Q: The target is an ATPase from Pseudomonadota, possibly just one domain: MEDESWNIYYYRDKDQVEVDFILENHSRKIIGIEVKASQTVFNQDFRGLRKLATLADKNWISGIVLYSGDKCLSFGDNLWAIPLSFLD

The starting design is a 93-residue minibinder: MSRRDRREFLFNAVRAFVLALSLRSQGESEETIQRRVARALDKVMEYAPGLSPDEVLRELERVLERFKELFPGIDAEFVKRILRRAFERIRRR

The predicted pose of the binder on its target:
């Protein structure tokens, strides 16, 4: 069982990368997260996460859009849309 | 609560949690953090018109535990403390 802590960063308006926050562990591994009120997601909604993944390179784990839809969807490349309703 | 209100409630709840954690990462004092979070909670309460402040706080703490299940590394105890302080500020307004 991993015993690790994650730091969280509010990550807005940093040049060309627009994601809502980042989880980073002691090994410098990165999960990027966007939060949207929309019930639908499209490939363009992952644009910021894809840029972050490129910057993180080998440290990238996954990107997540938390959204208002009903289904957990894979967009490939360790990119996922996960319903905010999972928090209900 | 309508489906739309529930979606907006959850969206604004997550934004409030992230705000608290982000401000701490930036080195802000807990006094500043709870003040900023109290303002964010106005949006949360806007989408919970049938709930008292105590009911909203209980719902937020429940959502926070679920948020921790998705992201186990976050400091949920810190966020919970900030939420409680922010609601005390709201009651005094």
């Amino acid at each position: 069982m991993e015993d690790e802590s994650w730091n969280i960063y509010y990550y807005r308006d940093k040049d060309q990368v627009e994601v809502d926050f980042i989880l980073e562990n002691h090994s410098r591994k990165i999960i990027g997260i966007e939060v949207k009120a929309s019930q639908t997601v499209f490939n363009q909604d992952f644009r910021g996460l894809r840029k972050l993944a490129t910057l993180a390179d080998k440290n990238w784990i996954s990107g997540i859009v938390l959204y208002s839809g009903d289904k957990c969807l894979s967009f490939g490349d360790n990119l996922w849309a996960i319903p905010l309703s999972f928090l209900d | 609560m309508s489906r739309r209100d529930r979606r907006e409630f959850l969206f604004n709840a997550v934004r409030a949690f992230v705000l608290a954690l982000s401000l701490r990462s930036q080195g802000e004092s807990e006094e500043t953090i709870q003040r900023r979070v109290a303002r964010a909670l106005d949006k949360v309460m806007e989408y919970a018109p049938g709930l008292s402040p105590d009911e909203v706080l209980r719902e937020l703490e429940r959502v926070l535990e679920r948020f921790k299940e998705l992201f186990p590394g976050i400091d949920a105890e810190f966020v919970k403390r900030i939420l409680r302080r922010a609601f005390e500020r709201i009651r005094r307004r």

How does it sit?

A: Its first helix lies across the target's strands, near Ile8, Tyr10, Phe21 and Val35, and reaches target Leu84 and Asp88. Its third helix covers target Leu87, and the following loop rests Phe71 on a hydrophobic patch. All structures and outcomes here are computed predictions, plausible but unconfirmed by measurement.

Q: One variant has glutamate in place of binder Arg6, which salt-bridges target Asp88, and tryptophan in place of Phe67, which touches target Phe21 and Leu87. Is binding expected to rise or fall?

A: Fall sharply, most likely, and no reliable pose emerges. Glutamate may repel Asp88, or tryptophan may be too bulky.

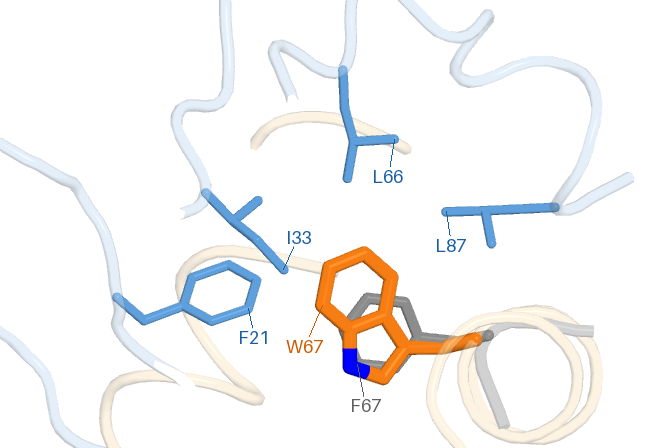
Tryptophan in place of Phe67 near target Phe21 and Leu87, with old side chains gray, new ones orange and target residues blue. Here and below, any dashes link polar atoms that lie close in one sampled model; the discussion ignores those that don't recur across predictions.

Q: Would arginine in place of binder Leu10, against target Leu84, and isoleucine in place of Phe11, against target Val35, Lys36, Ala37 and Leu84, improve our hit?

A: No, a large predicted setback, with the binder's placement uncertain. Adding charge and removing a ring could each spoil this hydrophobic contact.

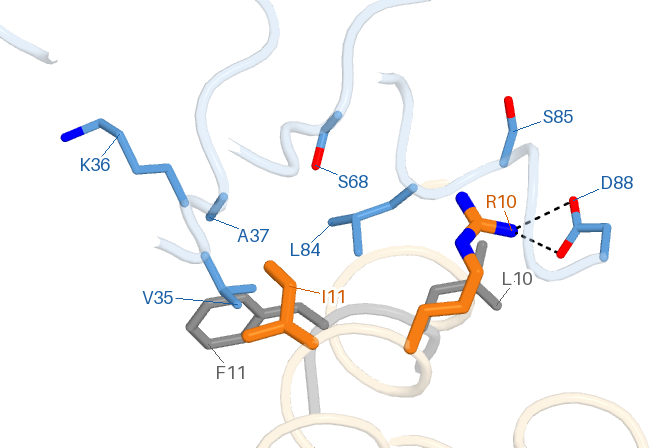
Arginine at 10 and isoleucine at 11 near target Val35, Ala37 and Leu84.

Q: Binder Arg7 hydrogen-bonds to target Gln39 and touches Ser68. How would asparagine in its place, with tyrosine in place of Phe11, change engagement?

A: Predicted engagement strengthens, making this the running best. Asn7 keeps only Ser68, while Tyr11 keeps Val35, Lys36 and Ala37. Tyrosine's hydroxyl may suit the loop's edge, but neither mutation is tested alone.

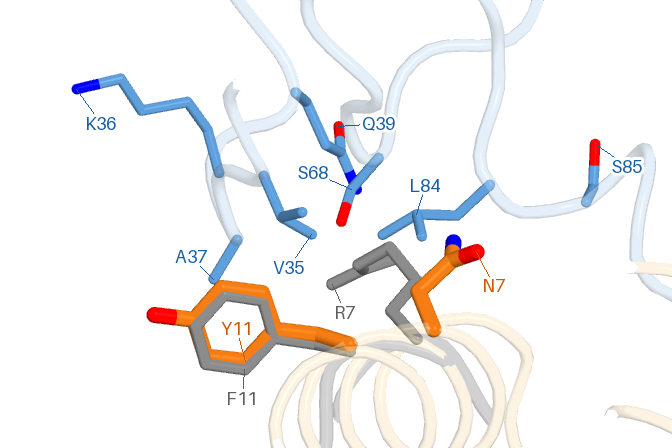
Asparagine at 7 and tyrosine at 11 near target Lys36, Ala37 and Ser68.

Q: Next come leucine in place of binder Asn7, lysine in place of Arg66 and alanine in place of Phe67. Arg66 hydrogen-bonds to the target backbone at Phe86 and Asp88, and like Phe67 touches Leu87. Better, worse or tie?

A: Worse, by prediction. Leu7 still meets Ser68, but Lys66 loses those hydrogen bonds and Ala67 hardly reaches Leu87, probably loosening the third helix's hold.

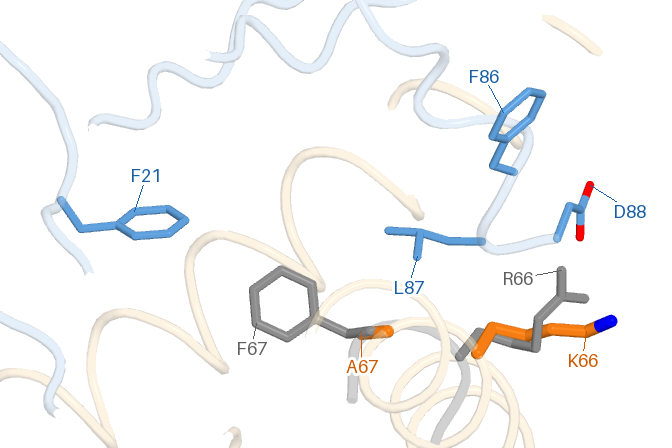
Lysine at 66 and alanine at 67 near target Phe86, Leu87 and Asp88.

Q: Hypothetically, would glutamine in place of binder Leu21, which rests on target Ile8, make predicted binding worse or better?

A: Worse, in the model. Gln21 still touches Ile8, though a polar amide may be a poorer partner for it here.

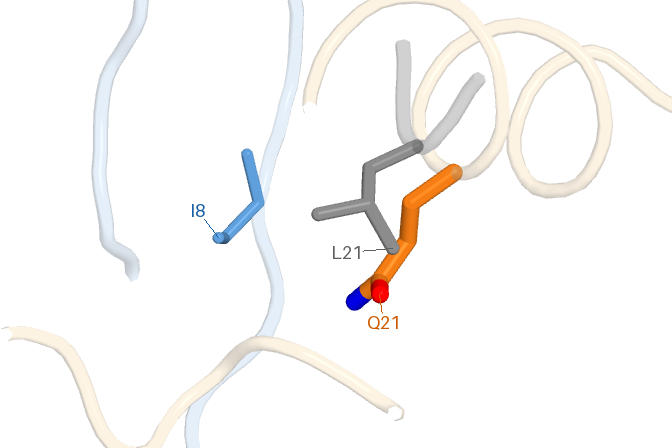
Glutamine in place of Leu21 beside target Ile8.

Q: Binder Val18 touches target Phe21. Would leucine in its place be expected to raise or lower binding?

A: It is predicted to raise it, and this becomes the running best. Leu18 meets the same ring, perhaps filling the space more fully, although binder Arg62 loses its salt bridge to Asp88.

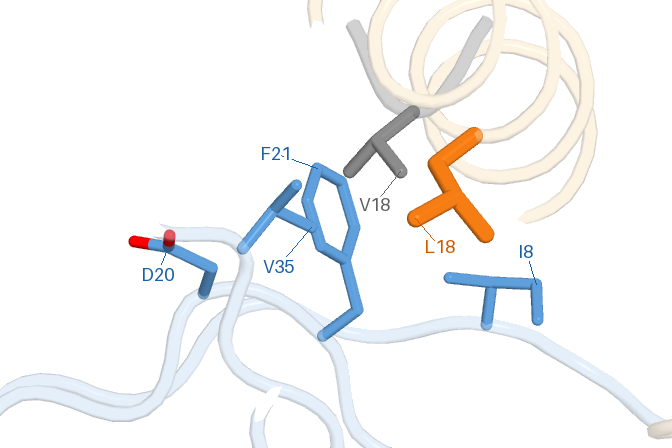
Leucine in place of Val18 near target Ile8, Phe21 and Val35.

Q: Would glycine in place of binder Leu19, glutamine in place of Leu21 and alanine in place of Ser22 be an improvement? Leu19 grazes target Phe21, Leu21 rests on Ile8, and Ser22 only brushes Ile8.

A: Yes, a large predicted improvement, and all three carry forward. Ala22 settles against target Tyr9, Tyr10 and Phe21, Gln21 stays on Ile8, and binder Leu18 now reaches Ile8 too. Since glutamine alone hurt earlier, the small residues at 19 and 22 plausibly help, letting the helix lie closer.

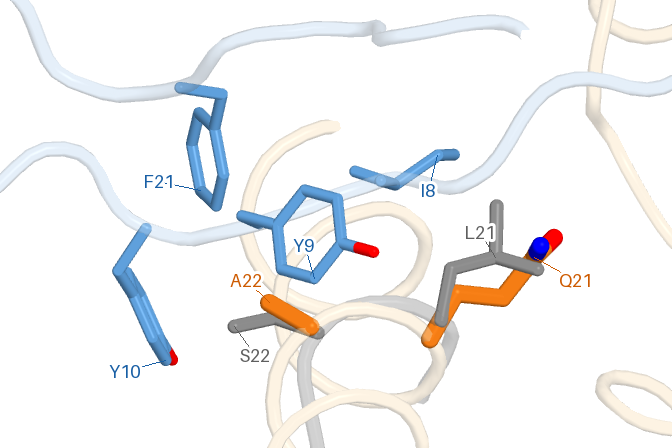
Glutamine at 21 and alanine at 22 near target Ile8, Tyr9, Tyr10 and Phe21.

Q: Binder Leu70 skims target Phe86 and Leu87. How would valine in its place affect engagement?

A: Predicted engagement is about unchanged, so the running best stays. Val70 just grazes Leu87, suggesting a peripheral position.

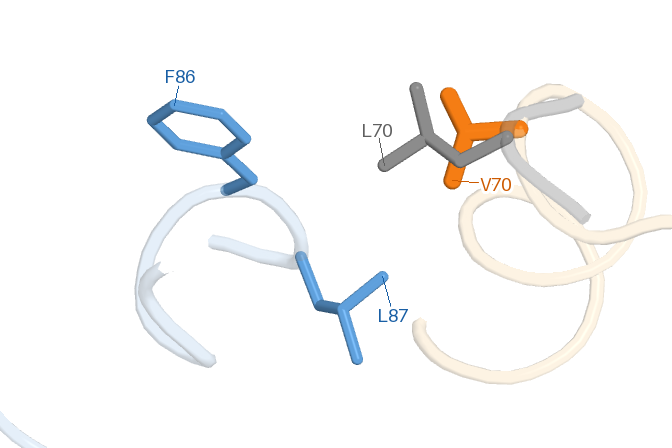
Valine in place of Leu70 near target Phe86 and Leu87.

Q: How would you tag glutamate in place of binder Ala22, against those target rings, with serine in place of Gly73, which brushes target Trp6 and Ile8?

A: A predicted tie. Glu22 trades the rings for Ile8, Ser73 touches Trp6, and new hydrogen bonds from binder Gln21 and Ser25 may compensate.

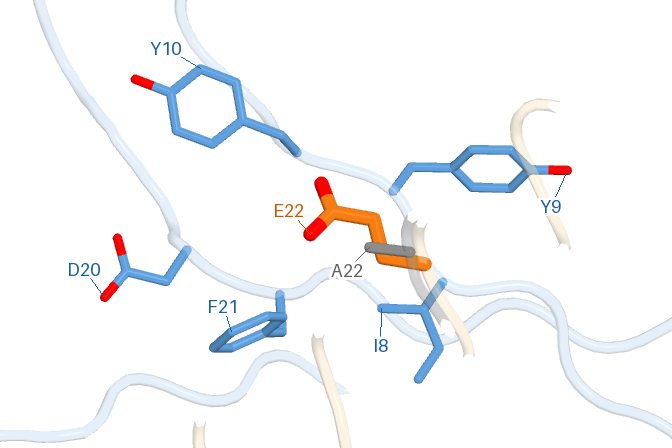
Glutamate in place of Ala22 near target Ile8, Tyr10 and Phe21.

Q: Suppose arginine in place of binder Leu23, on target Tyr10, and valine in place of Arg62, now only grazing target Leu87 and Asp88. Worse or better?

A: Neither, as modelled. Arg23 still lies on Tyr10, probably through its aliphatic stem, and Val62 makes no lasting contact.

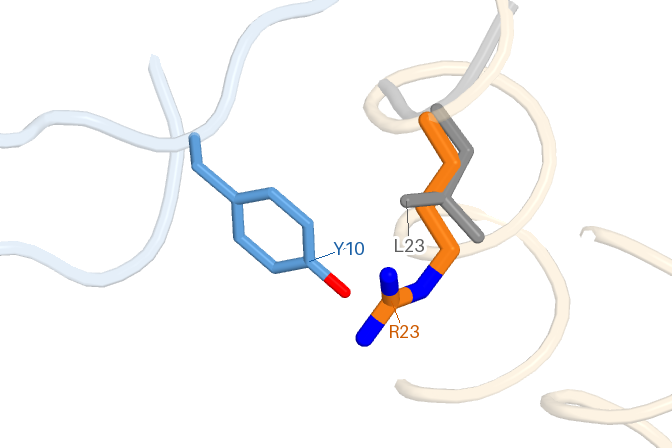
Arginine in place of Leu23 beside target Tyr10.

Q: Take methionine in place of binder Leu10, on target Leu84, with valine in place of both Arg62 and Phe67, the latter on Leu87. Would predicted binding rise or fall?

A: It would likely stay level. Met10 spans Leu84, Leu87 and Asp88, Val62 is disengaged, and Val67 still meets Leu87. Position 67 apparently needs no ring in this company.

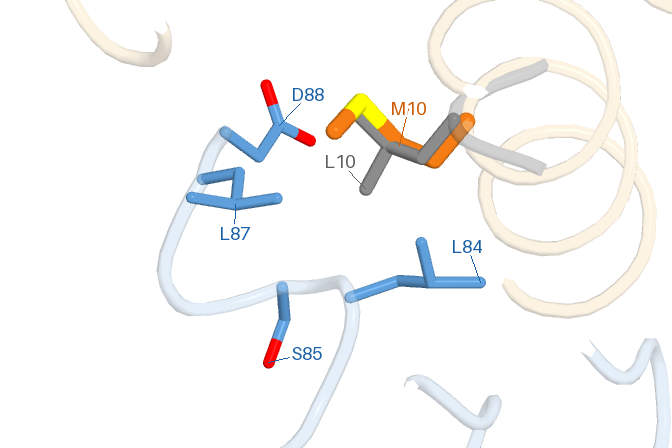
Methionine in place of Leu10 near target Leu84, Leu87 and Asp88.

Q: Binder Leu70 and Gly73 touch the target only lightly. Would lysine in place of Leu70 and phenylalanine in place of Gly73 improve our hit?

A: No, a lateral change by prediction. Lys70 grazes Phe86, and Phe73 covers target Trp6, Ile8, Leu23 and Ile33. Binder Phe71 loses Ile33 and Ile64, however, so the rings may compete for one patch.

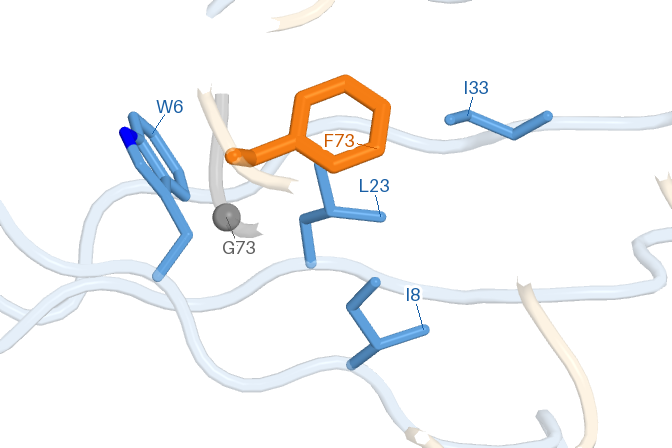
Phenylalanine in place of Gly73 near target Trp6, Ile8, Leu23 and Ile33.

Q: What would glutamate in place of binder Asn7, on target Ser68, do to engagement?

A: Leave it about unchanged, the model suggests. Glu7 adds a hydrogen bond to target Gln39, perhaps worth little if water competes for it.

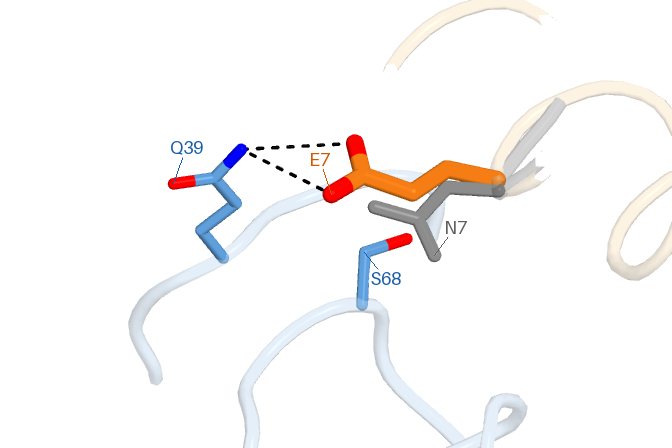
Glutamate in place of Asn7 near target Gln39 and Ser68.

Q: Binder Gly19 lies just off target Tyr10 and Phe21. Is tyrosine in its place better, worse or a tie?

A: Far worse, by prediction. Tyr19 merely grazes Phe21. Despite new hydrogen bonds elsewhere, binder Val14 loses Val35 and Leu84, and Leu18 loses Ile8. The bulk probably shifts the helix off its seat.

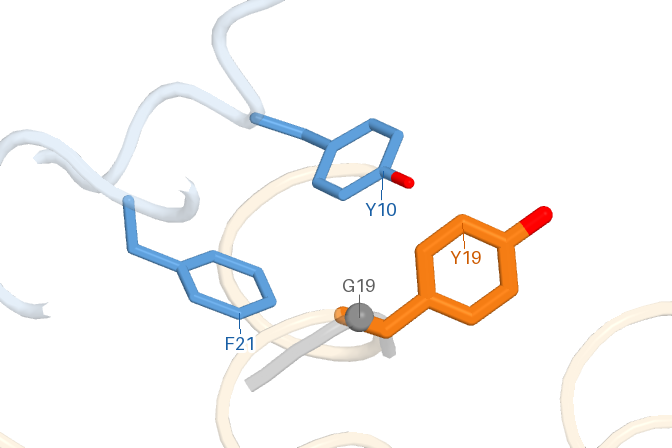
Tyrosine in place of Gly19 near target Tyr10 and Phe21.

Q: Binder Arg6 pairs with target Asp88, Arg15 with Asp20 while touching Val35, and Ala22 meets the rings. Would methionine in place of Arg6, alanine in place of Arg15 and glutamate in place of Ala22 make predicted binding worse or better?

A: Much worse, in the model, with no dependable pose. Glu22 was tolerated earlier, so suspicion falls on removing the arginines and their salt bridges.

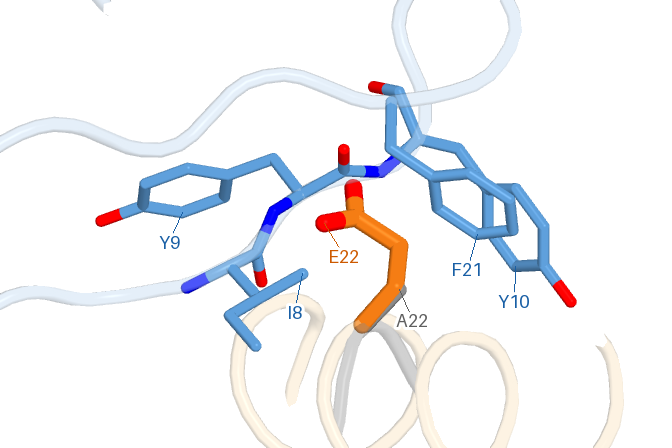
Glutamate in place of Ala22, overlaid on the earlier design's pose, near target Tyr9, Tyr10 and Phe21.

Q: Consider arginine in place of binder Leu10, lysine in place of Leu23 and valine in place of Leu70, leucines that meet target Leu84, Tyr10 and, faintly, Leu87. Would binding be expected to rise or fall?

A: Fall, most likely. Lys23 hydrogen-bonds to Tyr10 and Val70 grazes Leu87. Arg10 keeps Leu84 and pairs with Asp88, while binder Arg6 loses that partner. Valine alone was neutral, so competition between the arginines is a plausible cause.

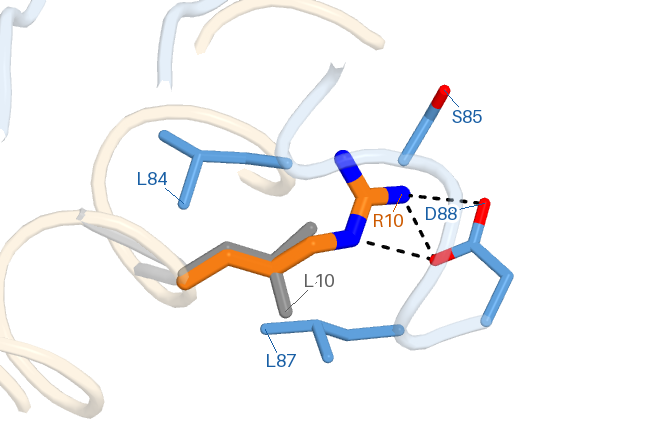
Arginine in place of Leu10 near target Leu84, Ser85 and Asp88.

Q: Would we gain from arginine in place of binder Gln21, on target Ile8, aspartate in place of Ala22, on the rings, and proline in place of Arg62, at the margin?

A: No, a large predicted setback. Arg21 keeps Ile8 and hydrogen-bonds to target Trp6's backbone, but Asp22 and Pro62 make only glancing contact. Aspartate holds its charge close to the rings, and proline may distort the third helix; either could be responsible.

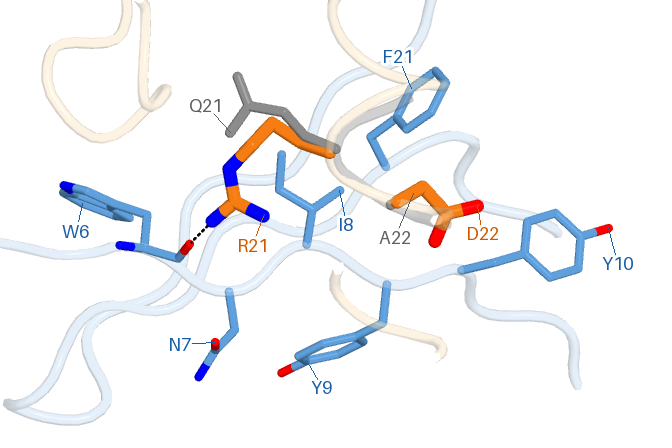
Arginine at 21 and aspartate at 22 near target Trp6, Ile8 and Tyr10.

Q: How would lysine in place of binder Arg15, which salt-bridges target Asp20 and touches Val35, alter engagement?

A: Hardly at all, by prediction. Lys15 keeps Val35 without the salt bridge, so that pairing seems dispensable.

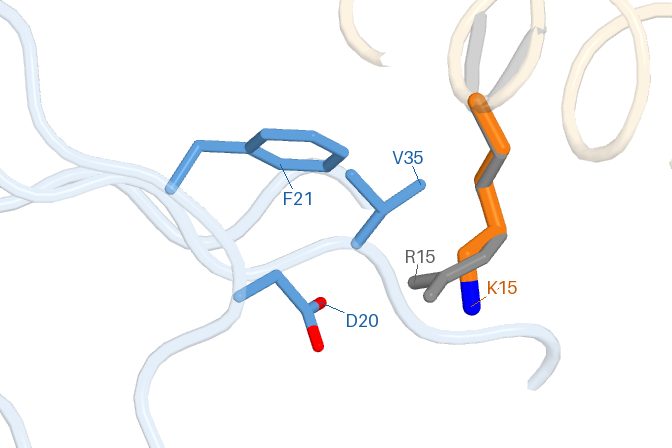
Lysine in place of Arg15 near target Asp20 and Val35.

Q: And your tag for glycine in place of binder Asn7, on target Ser68?

A: A predicted tie. Gly7 only brushes Ser68 and Leu84, suggesting this side chain contributes little.

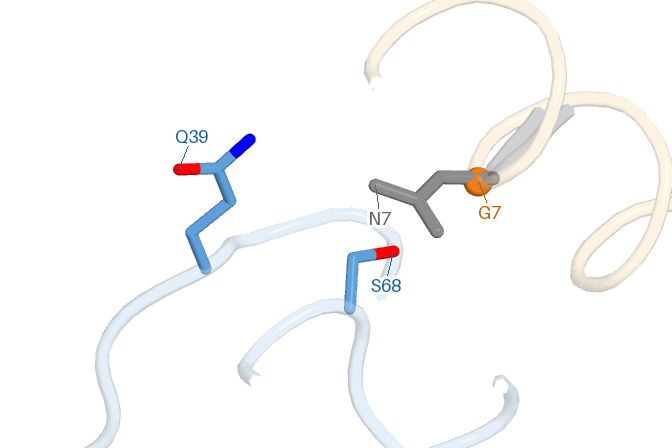
Glycine in place of Asn7 near target Gln39 and Ser68.

Q: Which design is best overall?

A: The one carrying Asn7, Tyr11, Leu18, Gly19, Gln21 and Ala22, predicted to bind far better than the start, with a confidently modelled interface: MSRRDRNEFLYNAVRAFLGAQALRSQGESEETIQRRVARALDKVMEYAPGLSPDEVLRELERVLERFKELFPGIDAEFVKRILRRAFERIRRR

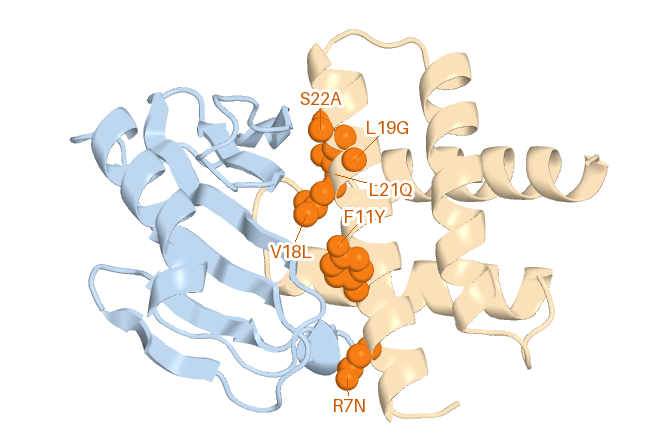
The final complex, target pale blue and binder pale orange, with side chains differing from the start as orange spheres.

Q: What does this target want from a binder?

A: The predictions favor a closely seated first helix. That means hydrophobic binder residues at 10 and 14 against target Leu84 and Val35, an aromatic at 11 beside Lys36 and Ala37, and leucine at 18 over Ile8 and Phe21. Small residues at 19 and 22 suit the target's rings, though glutamate at 22 can be accommodated.

The favored design also keeps binder Arg6 paired with Asp88, Arg66 on the backbone of Phe86, hydrophobic residues at 63 and 67 on Leu87, and Phe71 on Ile33, Ile64 and Leu66. Binder positions 7, 23, 70 and 73 appear tolerant, and extra contacts there bring no clear predicted gain.

The predictions argue most directly against a bulky ring at 19. With less certainty, because the mutations come in groups, they disfavor losing Arg6, arginine at 10, aspartate at 22, proline at 62, and tryptophan or alanine at 67.